Substitutions in a minibinder against ExaE

The target is the transcriptional activator protein ExaE from Pseudomonas putida.

Target sequence: MGILLVDDHPMIRLGLAHFLGEGLNGLPVREAGSGEEALQQVQEELPGLVIMDFDLPGISGLETTRRLRQRLPQLRVLFFSEHTELGLVRQALDAGACGFLSKAAAPAVVLEAVRRVLAGHAYIEQPLATQLACQPHPGQGGGNARLQGLTQREIEVFLMLAKGTPTRLIAQQLCISAKTVSNYLTLLKSKLQVSSHAELVHLAIEAGLLRIAA

Starting minibinder sequence: MSERERLERELRERKAHSRRVIREFQEGFREHDREAGRQFLEDIERGLEPEEILRRAARAERHKGRYQQYREELVELMRAKIEELEERLRQ

Computed backbone of the complex, before any changes:
Amino acid sequence: MGILLVDDHPMIRLGLAHFLGEGLNGLPVREAGSGEEALQQVQEELPGLVIMDFDLPGISGLETTRRLRQRLPQLRVLFFSEHTELGLVRQALDAGACGFLSKAAAPAVVLEAVRRVLAGHAYIEQPLATQLACQPHPGQGGGNARLQGLTQREIEVFLMLAKGTPTRLIAQQLCISAKTVSNYLTLLKSKLQVSSHAELVHLAIEAGLLRIAA
Amino acid sequence: MSERERLERELRERKAHSRRVIREFQEGFREHDREAGRQFLEDIERGLEPEEILRRAARAERHKGRYQQYREELVELMRAKIEELEERLRQ
Repeated sequence: MGILLVDDHPMIRLGLAHFLGEGLNGLPVREAGSGEEALQQVQEELPGLVIMDFDLPGISGLETTRRLRQRLPQLRVLFFSEHTELGLVRQALDAGACGFLSKAAAPAVVLEAVRRVLAGHAYIEQPLATQLACQPHPGQGGGNARLQGLTQREIEVFLMLAKGTPTRLIAQQLCISAKTVSNYLTLLKSKLQVSSHAELVHLAIEAGLLRIAA
Repeated sequence: MSERERLERELRERKAHSRRVIREFQEGFREHDREAGRQFLEDIERGLEPEEILRRAARAERHKGRYQQYREELVELMRAKIEELEERLRQ
């Protein structure tokens, strides 16, 4: 079990592969230069995580992810992209990715994100997650309108809760106490007029901020 | 083989590994510079607009900077591992 790093830029692959190999105590990091090669390598040996470049020549990172996820619904895919426009992040999540990370992120941030995804959590950088929550789909009103009364921090907590992030990890990521996270949950239930976690997840789905993984 | 002998071998192997990885980064850095230079000249030969040529050169410079960041962090990780083994040998 290991990582498959898919990127058509050899320098970024070399740098990231060595760095992750050392930071993850020798966890195997395989490389693919294209979506086609990635499909072949996954078929030969199942990785624990695929780190997917968005802009691949030939079949795109999105299409590669769709094909991988269609055959392997449990395969974890983390996008690692030069471009961080919200439309791209939304498309990655719609394709079944468990996370999205900017190539501009500091290496230590990348390593922590990879550790979290390997541990079974989702990862989206906080600025991107907040922007997703604050920008409704064109022509949509319902779910996004209910979120407009939330502060930026409340939206951050809302998204983490909706994704099933344990309160302890939310507290760790936001540098706040678990009690404070619980207070946010109570506040969110009140502001959003929901009574359960399931309703919170449903609202995130209606707002286009979360896909059902099935 | 004694615990001390095992640790001494592991330390030698970690140091050799560190030197190999650093050499690979240096070679990759030089190859990137050569490729960026070739691409810059090719873009001029193709008659690309000056603004586009400069954007491509700036992109190559960003990739170089990211590569340097990864090198710096990797060196720190490898150094920490070597220091850990050296500390265990002192005990």

Every statement about binding here is a prediction drawn from a modelled interface, so structures and outcomes alike are computed rather than measured.

The first mutant carries H32D, in the binder's first helix, and its predicted affinity is about the same as that of the starting design. His32 rests against the target's Met11, and the aspartate does too. That contact apparently does not need the histidine ring. The starting design remains the best design so far.

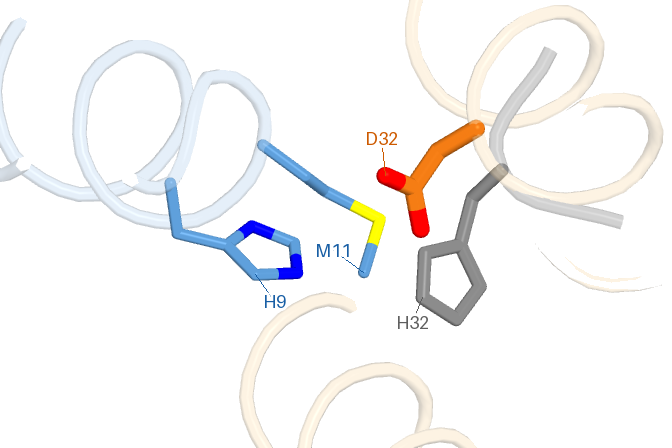
H32D is shown near the target's His9 and Met11, with the old side chain in gray, the new one in orange and target residues in blue. These views use one predicted model apiece and draw its polar contacts as dashes; the discussion ignores those that don't recur across predictions.

With E73A, in the second helix, the design is expected to be a stronger binder. Glu73 lies against the target's Phe19 and Pro107, and alanine keeps both neighbors. Neither nonpolar side chain can satisfy a carboxylate, so the likely benefit is that a charged group no longer has to give up water to sit beside them. E73A is carried forward.

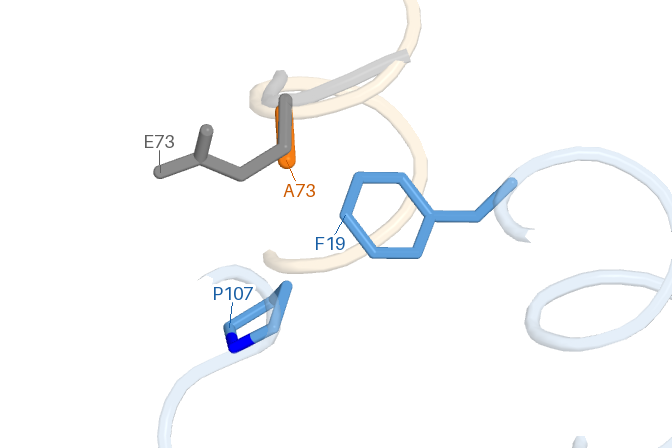
E73A is shown with the target's Phe19 and Pro107.

R14Y, in the first helix, leaves predicted affinity essentially unchanged. Arg14 forms a salt bridge with the target's Glu22, while tyrosine lies against that glutamate and hydrogen bonds to it. Elsewhere, the binder's Lys81 loses its links to Glu22. The new interactions may roughly offset the lost ones, and Arg14 stays.

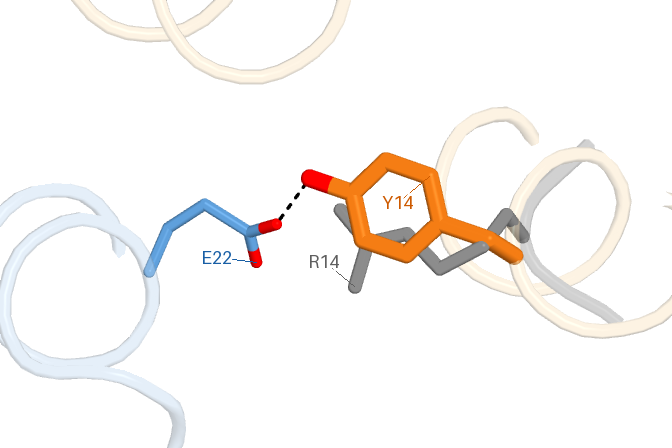
R14Y is shown beside the target's Glu22.

The M78Q mutant is expected to bind about as well as the best design so far. Methionine and glutamine both reach from the second helix to the target's Glu22, although the binder's His17 loses its hydrogen bond to that residue in the mutant. Glutamine is more polar but similar in length, which may let it fill the same space. Met78 is kept.

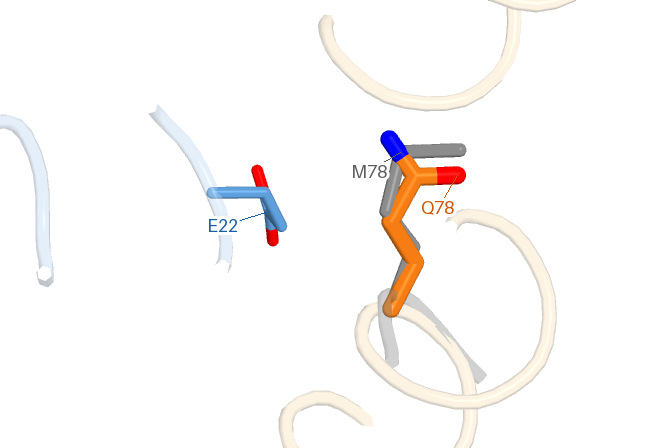
M78Q appears with the target's Glu22.

Y70V, also in the second helix, lowers predicted affinity. Tyr70 spreads across the target's Gly15, Leu16, Phe19 and Pro107, whereas valine reaches only Gly15 and Phe19. Salt bridges from the binder's Arg62 and Arg66 to the target's Glu82 also disappear, though new hydrogen bonds form elsewhere. The short, branched valine probably leaves too much of this nonpolar patch uncovered, and the substitution is dropped.

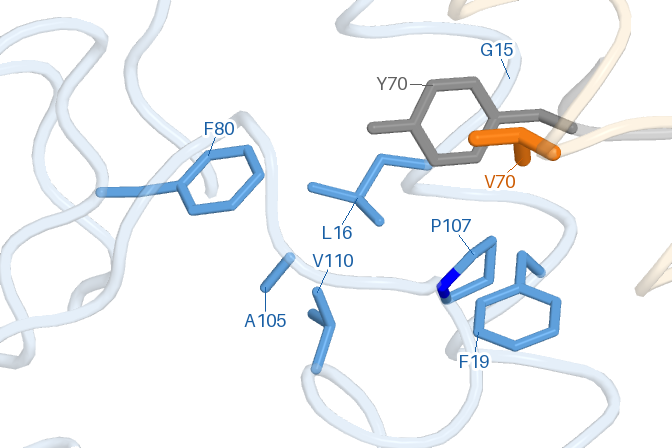
Y70V is shown among target residues including Gly15, Leu16, Phe19 and Pro107.

One helical turn along, L74T gives a higher predicted affinity. Leu74 touches the target's His18, Phe19 and Glu22, and threonine keeps His18 and Glu22 while letting go of Phe19. A smaller side chain with a hydroxyl may suit those polar neighbors better than leucine does, although no new hydrogen bond appears in the model. L74T joins E73A in the best design so far.

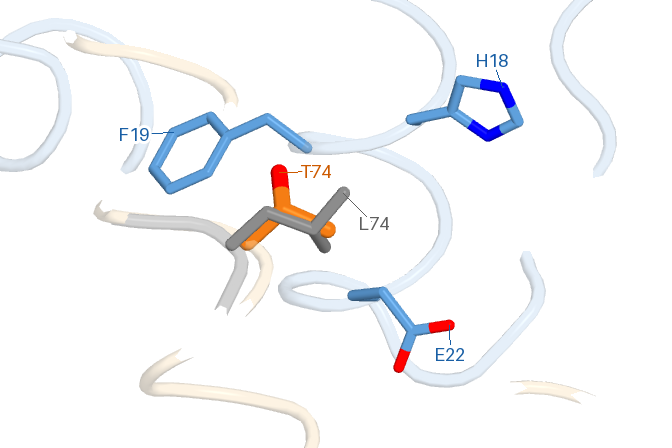
L74T is shown with the target's His18, Phe19 and Glu22.

F29I makes no appreciable difference to predicted affinity. Phe29, in the first helix, only grazes the target's Met11, and the same is true of isoleucine. Some contacts shift elsewhere, but so light a touch seems to give the target little reason to prefer one hydrophobic shape over the other. The design keeps Phe29.

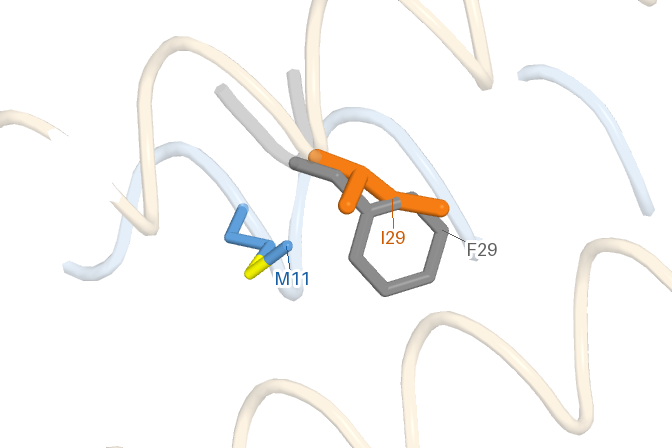
F29I appears near the target's Met11.

The E24T mutant is expected to be a weaker binder, though this result is not certain. From the first helix, Glu24 lies against the target's His18 and hydrogen bonds to it. Threonine still touches His18 and also meets the target's Leu14, but the hydrogen bond is gone, as is one from the binder's Arg66 to the backbone of the target's Lys103. Glutamate's reach and carboxylate plausibly make it the better partner for the histidine, and it stays.

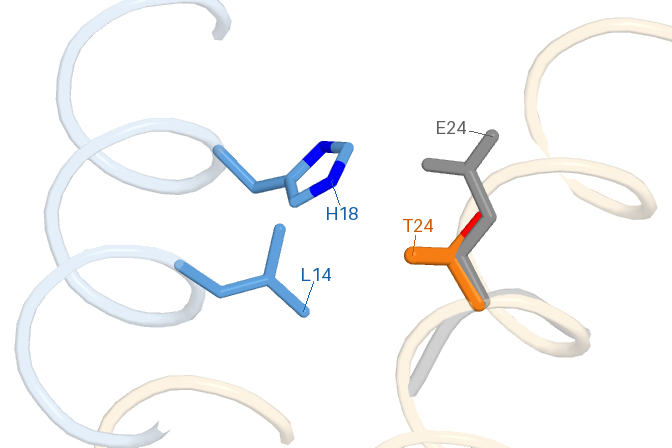
E24T is shown with the target's Leu14 and His18.

With Q69E, in the second helix, predicted affinity holds steady. Glutamine and glutamate are nearly the same shape, and both sit against the target's Pro107. The binder's salt bridges to the target's Glu82 are lost, while its His63 gains hydrogen bonds to the target's His9 and Glu82, perhaps in compensation. The substitution is not carried forward.

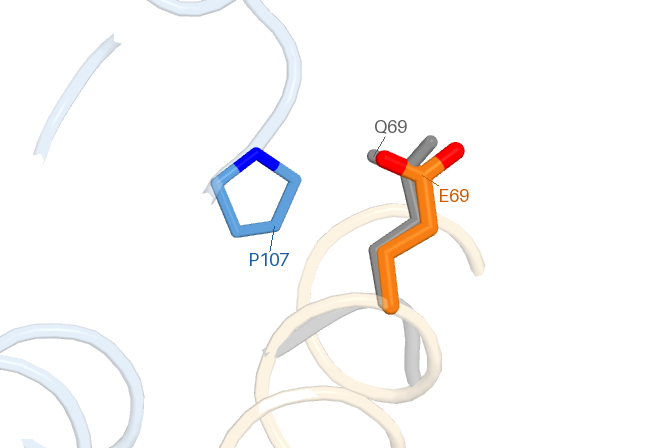
Q69E is shown beside the target's Pro107.

A73E restores the original glutamate, now alongside Thr74, and predicted affinity is lower. The side chain still meets the target's Phe19 and Pro107, and the losses elsewhere include salt bridges from the binder's Arg14 and Arg62 to the target's Glu22 and Glu82, respectively. The exchange favors alanine in both directions, which supports the idea that a carboxylate is costly beside this nonpolar surface. Ala73 stays.

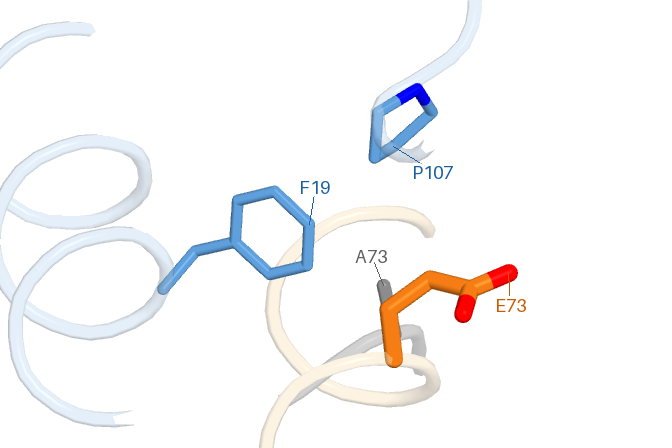
A73E appears with the target's Phe19 and Pro107.

The Y70D mutant is expected to be a far weaker binder. Where tyrosine covers the target's Gly15, Leu16, Phe19 and Pro107, the aspartate's contacts cannot be read, because this mutant cannot be placed reliably on the target. A reasonable inference is that it both removes a broad hydrophobic surface and brings a charge to a patch poorly suited to one. Tyr70 is retained.

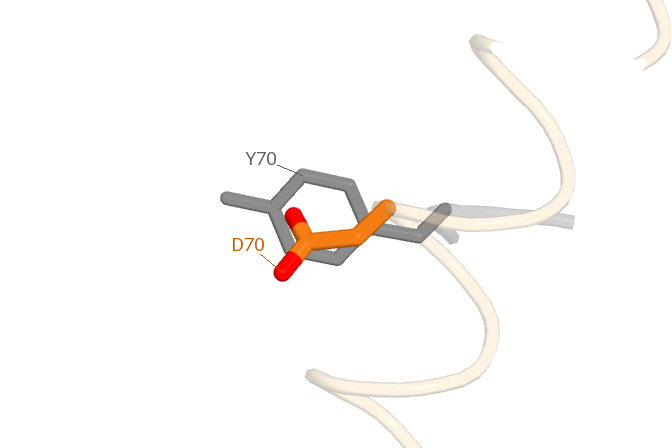
Y70D is shown with the old binder laid onto the new pose, and no target residue is close enough to be drawn.

H63S, in the second helix, has little effect on predicted affinity. His63 leans on the target's His9 and Ile12, and serine trades that packing for a hydrogen bond to His9. The salt bridge between the binder's Arg62 and the target's Glu82 is lost as well. A small polar contact appears able to stand in for the ring, but without a gain the design keeps His63.

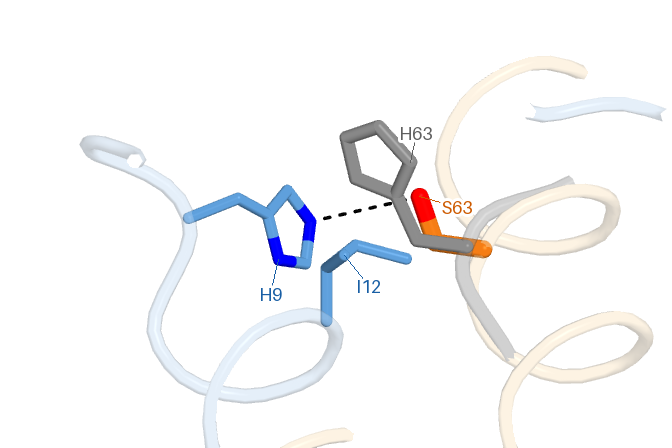
H63S is shown with the target's His9 and Ile12.

Next door, K64A is expected to make the binder neither stronger nor weaker. Lys64 only brushes the target's Met11, as does alanine. Removing the charge and most of the side chain has no evident cost, which suggests that this lysine contributes little to the interface. The best design so far is unchanged.

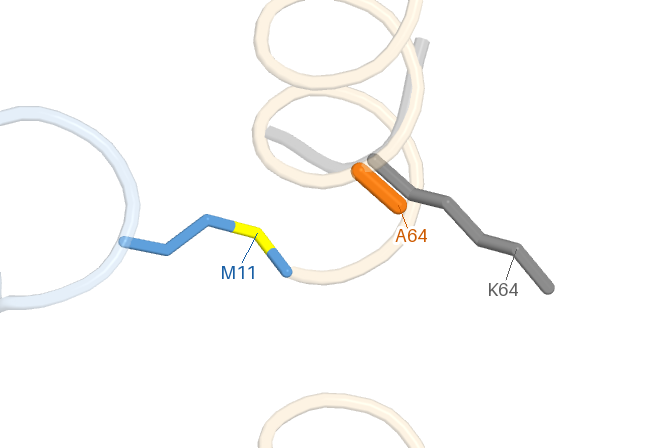
K64A is shown near the target's Met11, with the old binder laid onto the new pose.

For K81I, predicted affinity stays at about the same level. Lys81, late in the second helix, forms a salt bridge with the target's Glu22 and a hydrogen bond to its backbone, while isoleucine scarcely reaches that residue. Such polar links compete with water and may be worth less than they look, especially as Glu22 has other partners on the binder. Lys81 remains.

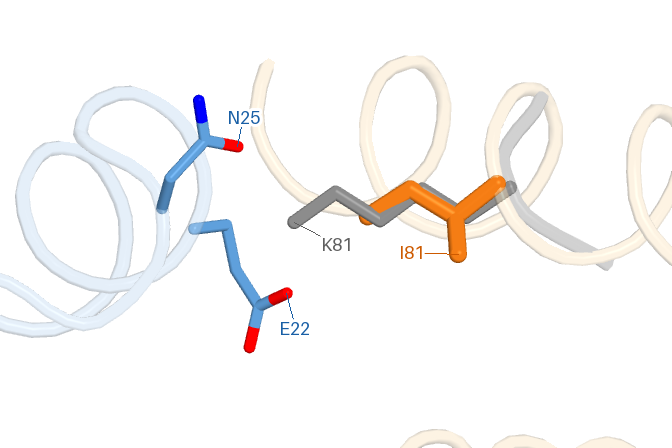
K81I appears with the target's Glu22 and Asn25.

The Y67A mutant is expected to be a stronger binder than the best design so far. Tyr67, in the second helix, contacts the target's Met11, Leu14 and Gly15, and alanine keeps only Met11. Meanwhile the binder's Phe25 gains a contact with the target's Leu14, and the binder's Gln69 loses its contact with the target's Pro107. One reading is that the bulky tyrosine crowds this spot, and removing it lets the first helix settle against the target. Y67A is carried forward with E73A and L74T.

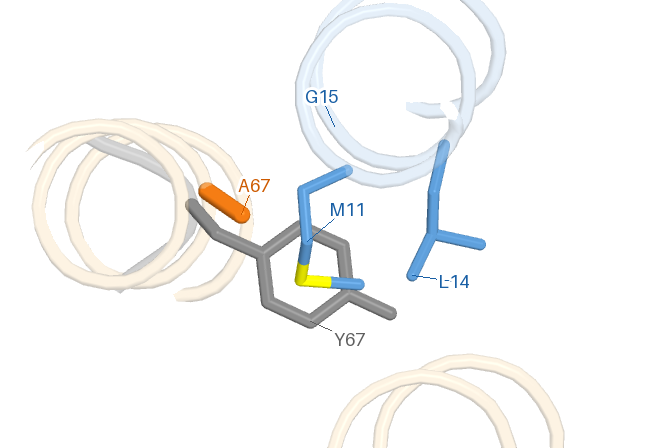
Y67A is shown with the target's Met11, Leu14 and Gly15.

Y70L yields a predicted affinity comparable to that of the updated design. Leucine touches the target's Gly15, Leu16, Phe19 and Pro107, just as tyrosine does. Set beside the valine and aspartate mutants, this suggests that the position needs a hydrophobic side chain long enough to span the patch, while the aromatic ring and hydroxyl are dispensable. Leucine offers no advantage, so Tyr70 stays.

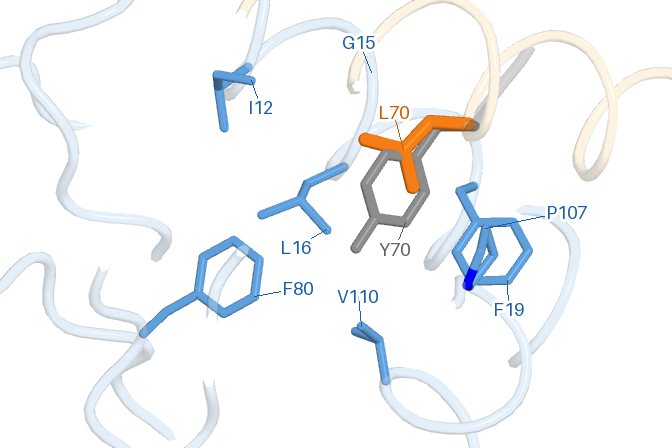
Y70L is shown among target residues including Gly15, Leu16, Phe19 and Pro107.

At the same position, Y70W is expected to give a weaker binder. Tryptophan keeps all of tyrosine's partners and adds the target's Ile12 and Phe80. However, the binder's Arg14 loses its salt bridge to the target's Glu22, and the binder's Glu24 and Arg66 no longer rest against the target's His18 and Ile12, respectively. The larger ring may gain its extra reach by disturbing the fit of both helices. The substitution is set aside.

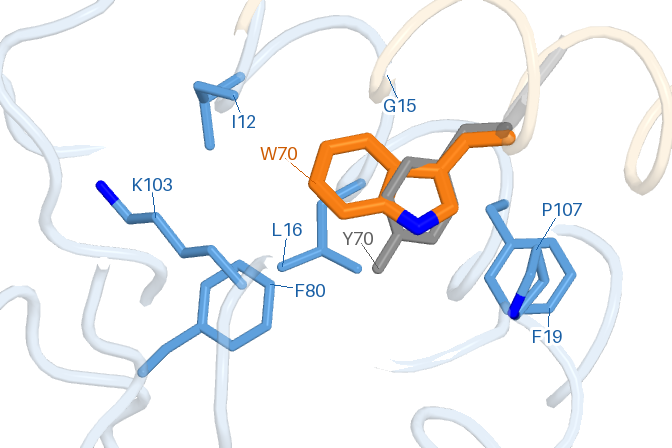
Y70W is shown among target residues including Ile12, Gly15, Leu16, Phe19, Phe80 and Pro107.

H63R brings no real change in predicted affinity. Arginine preserves histidine's contacts with the target's His9 and Ile12 and adds a hydrogen bond to His9. In exchange, the binder's nearby Arg66 loses its contact with Ile12 and its hydrogen bond to the backbone of the target's Lys103. With serine also tolerated, position 63 looks permissive toward polar side chains of quite different sizes. His63 is kept.

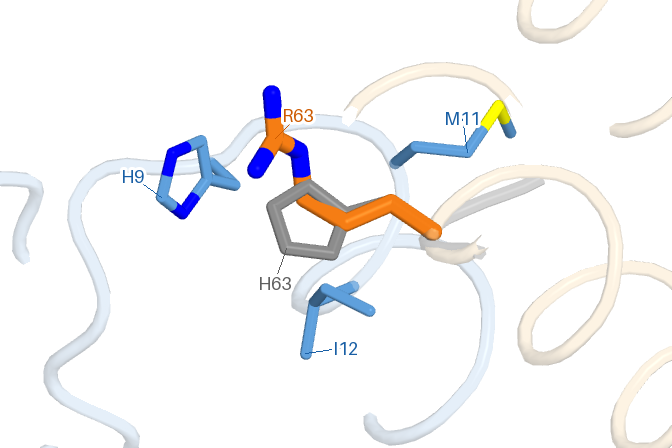
H63R appears with the target's His9, Met11 and Ile12.

With M78N, predicted affinity is lower. Asparagine touches the target's Glu22 as methionine does, so the local contact does not explain the drop. Farther away, the binder's His63 and Arg66 both lose contact with the target's Ile12. Since glutamine is tolerated here in an earlier design, asparagine's shorter reach or its poorer fit to a helix is a likelier cause than polarity. Met78 stays.

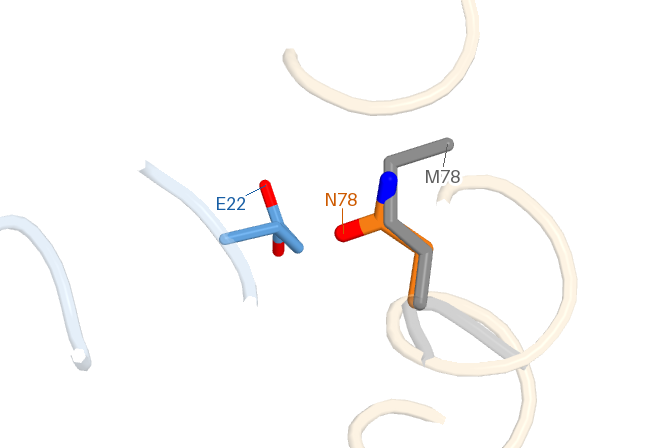
M78N is shown beside the target's Glu22.

The best design overall combines Y67A, E73A and L74T. It is expected to be a far stronger binder than the starting design, and its interface is modelled with confidence.

Final sequence: MSERERLERELRERKAHSRRVIREFQEGFREHDREAGRQFLEDIERGLEPEEILRRAARAERHKGRAQQYREATVELMRAKIEELEERLRQ

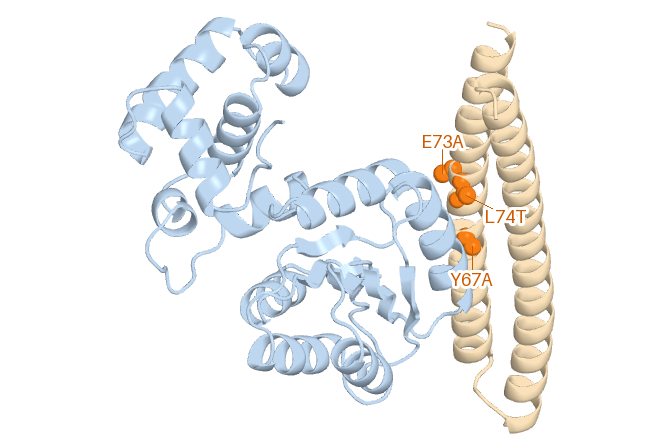
The whole final complex is shown with the target in pale blue, the binder in pale orange and the side chains from Y67A, E73A and L74T as orange spheres.

The predictions favor a binder that covers ExaE's nonpolar patch of Gly15, Leu16, Phe19 and Pro107 with a hydrophobic side chain of matching size. At binder position 70, tyrosine or leucine serves, while valine seems too short, tryptophan too large and aspartate worst of all. Around that anchor, smaller residues are preferred: alanine over tyrosine at 67, alanine over glutamate at 73, and threonine over leucine at 74, which faces the target's polar His18 and Glu22. None of these smaller side chains adds a target partner of its own, so fit and chemistry appear to matter more than the number of residues touched.

On the binder's first helix, the predictions probably favor Glu24 for its hydrogen bond to the target's His18. At binder position 78, they favor the longer methionine or glutamine over asparagine. The binder's Val21, Phe25 and Leu77 supply further hydrophobic contact, and its Arg66 reaches the target's Ile12, Glu82 and Lys103, though no mutant tests these positions directly. Binder positions 14, 29, 32, 63, 64, 69 and 81 accept the substitutions tried, even where a salt bridge is lost. The main things to avoid, by these predictions, are a negative charge at 70 or 73, too little or too much bulk at 70, and crowding beside it at 67.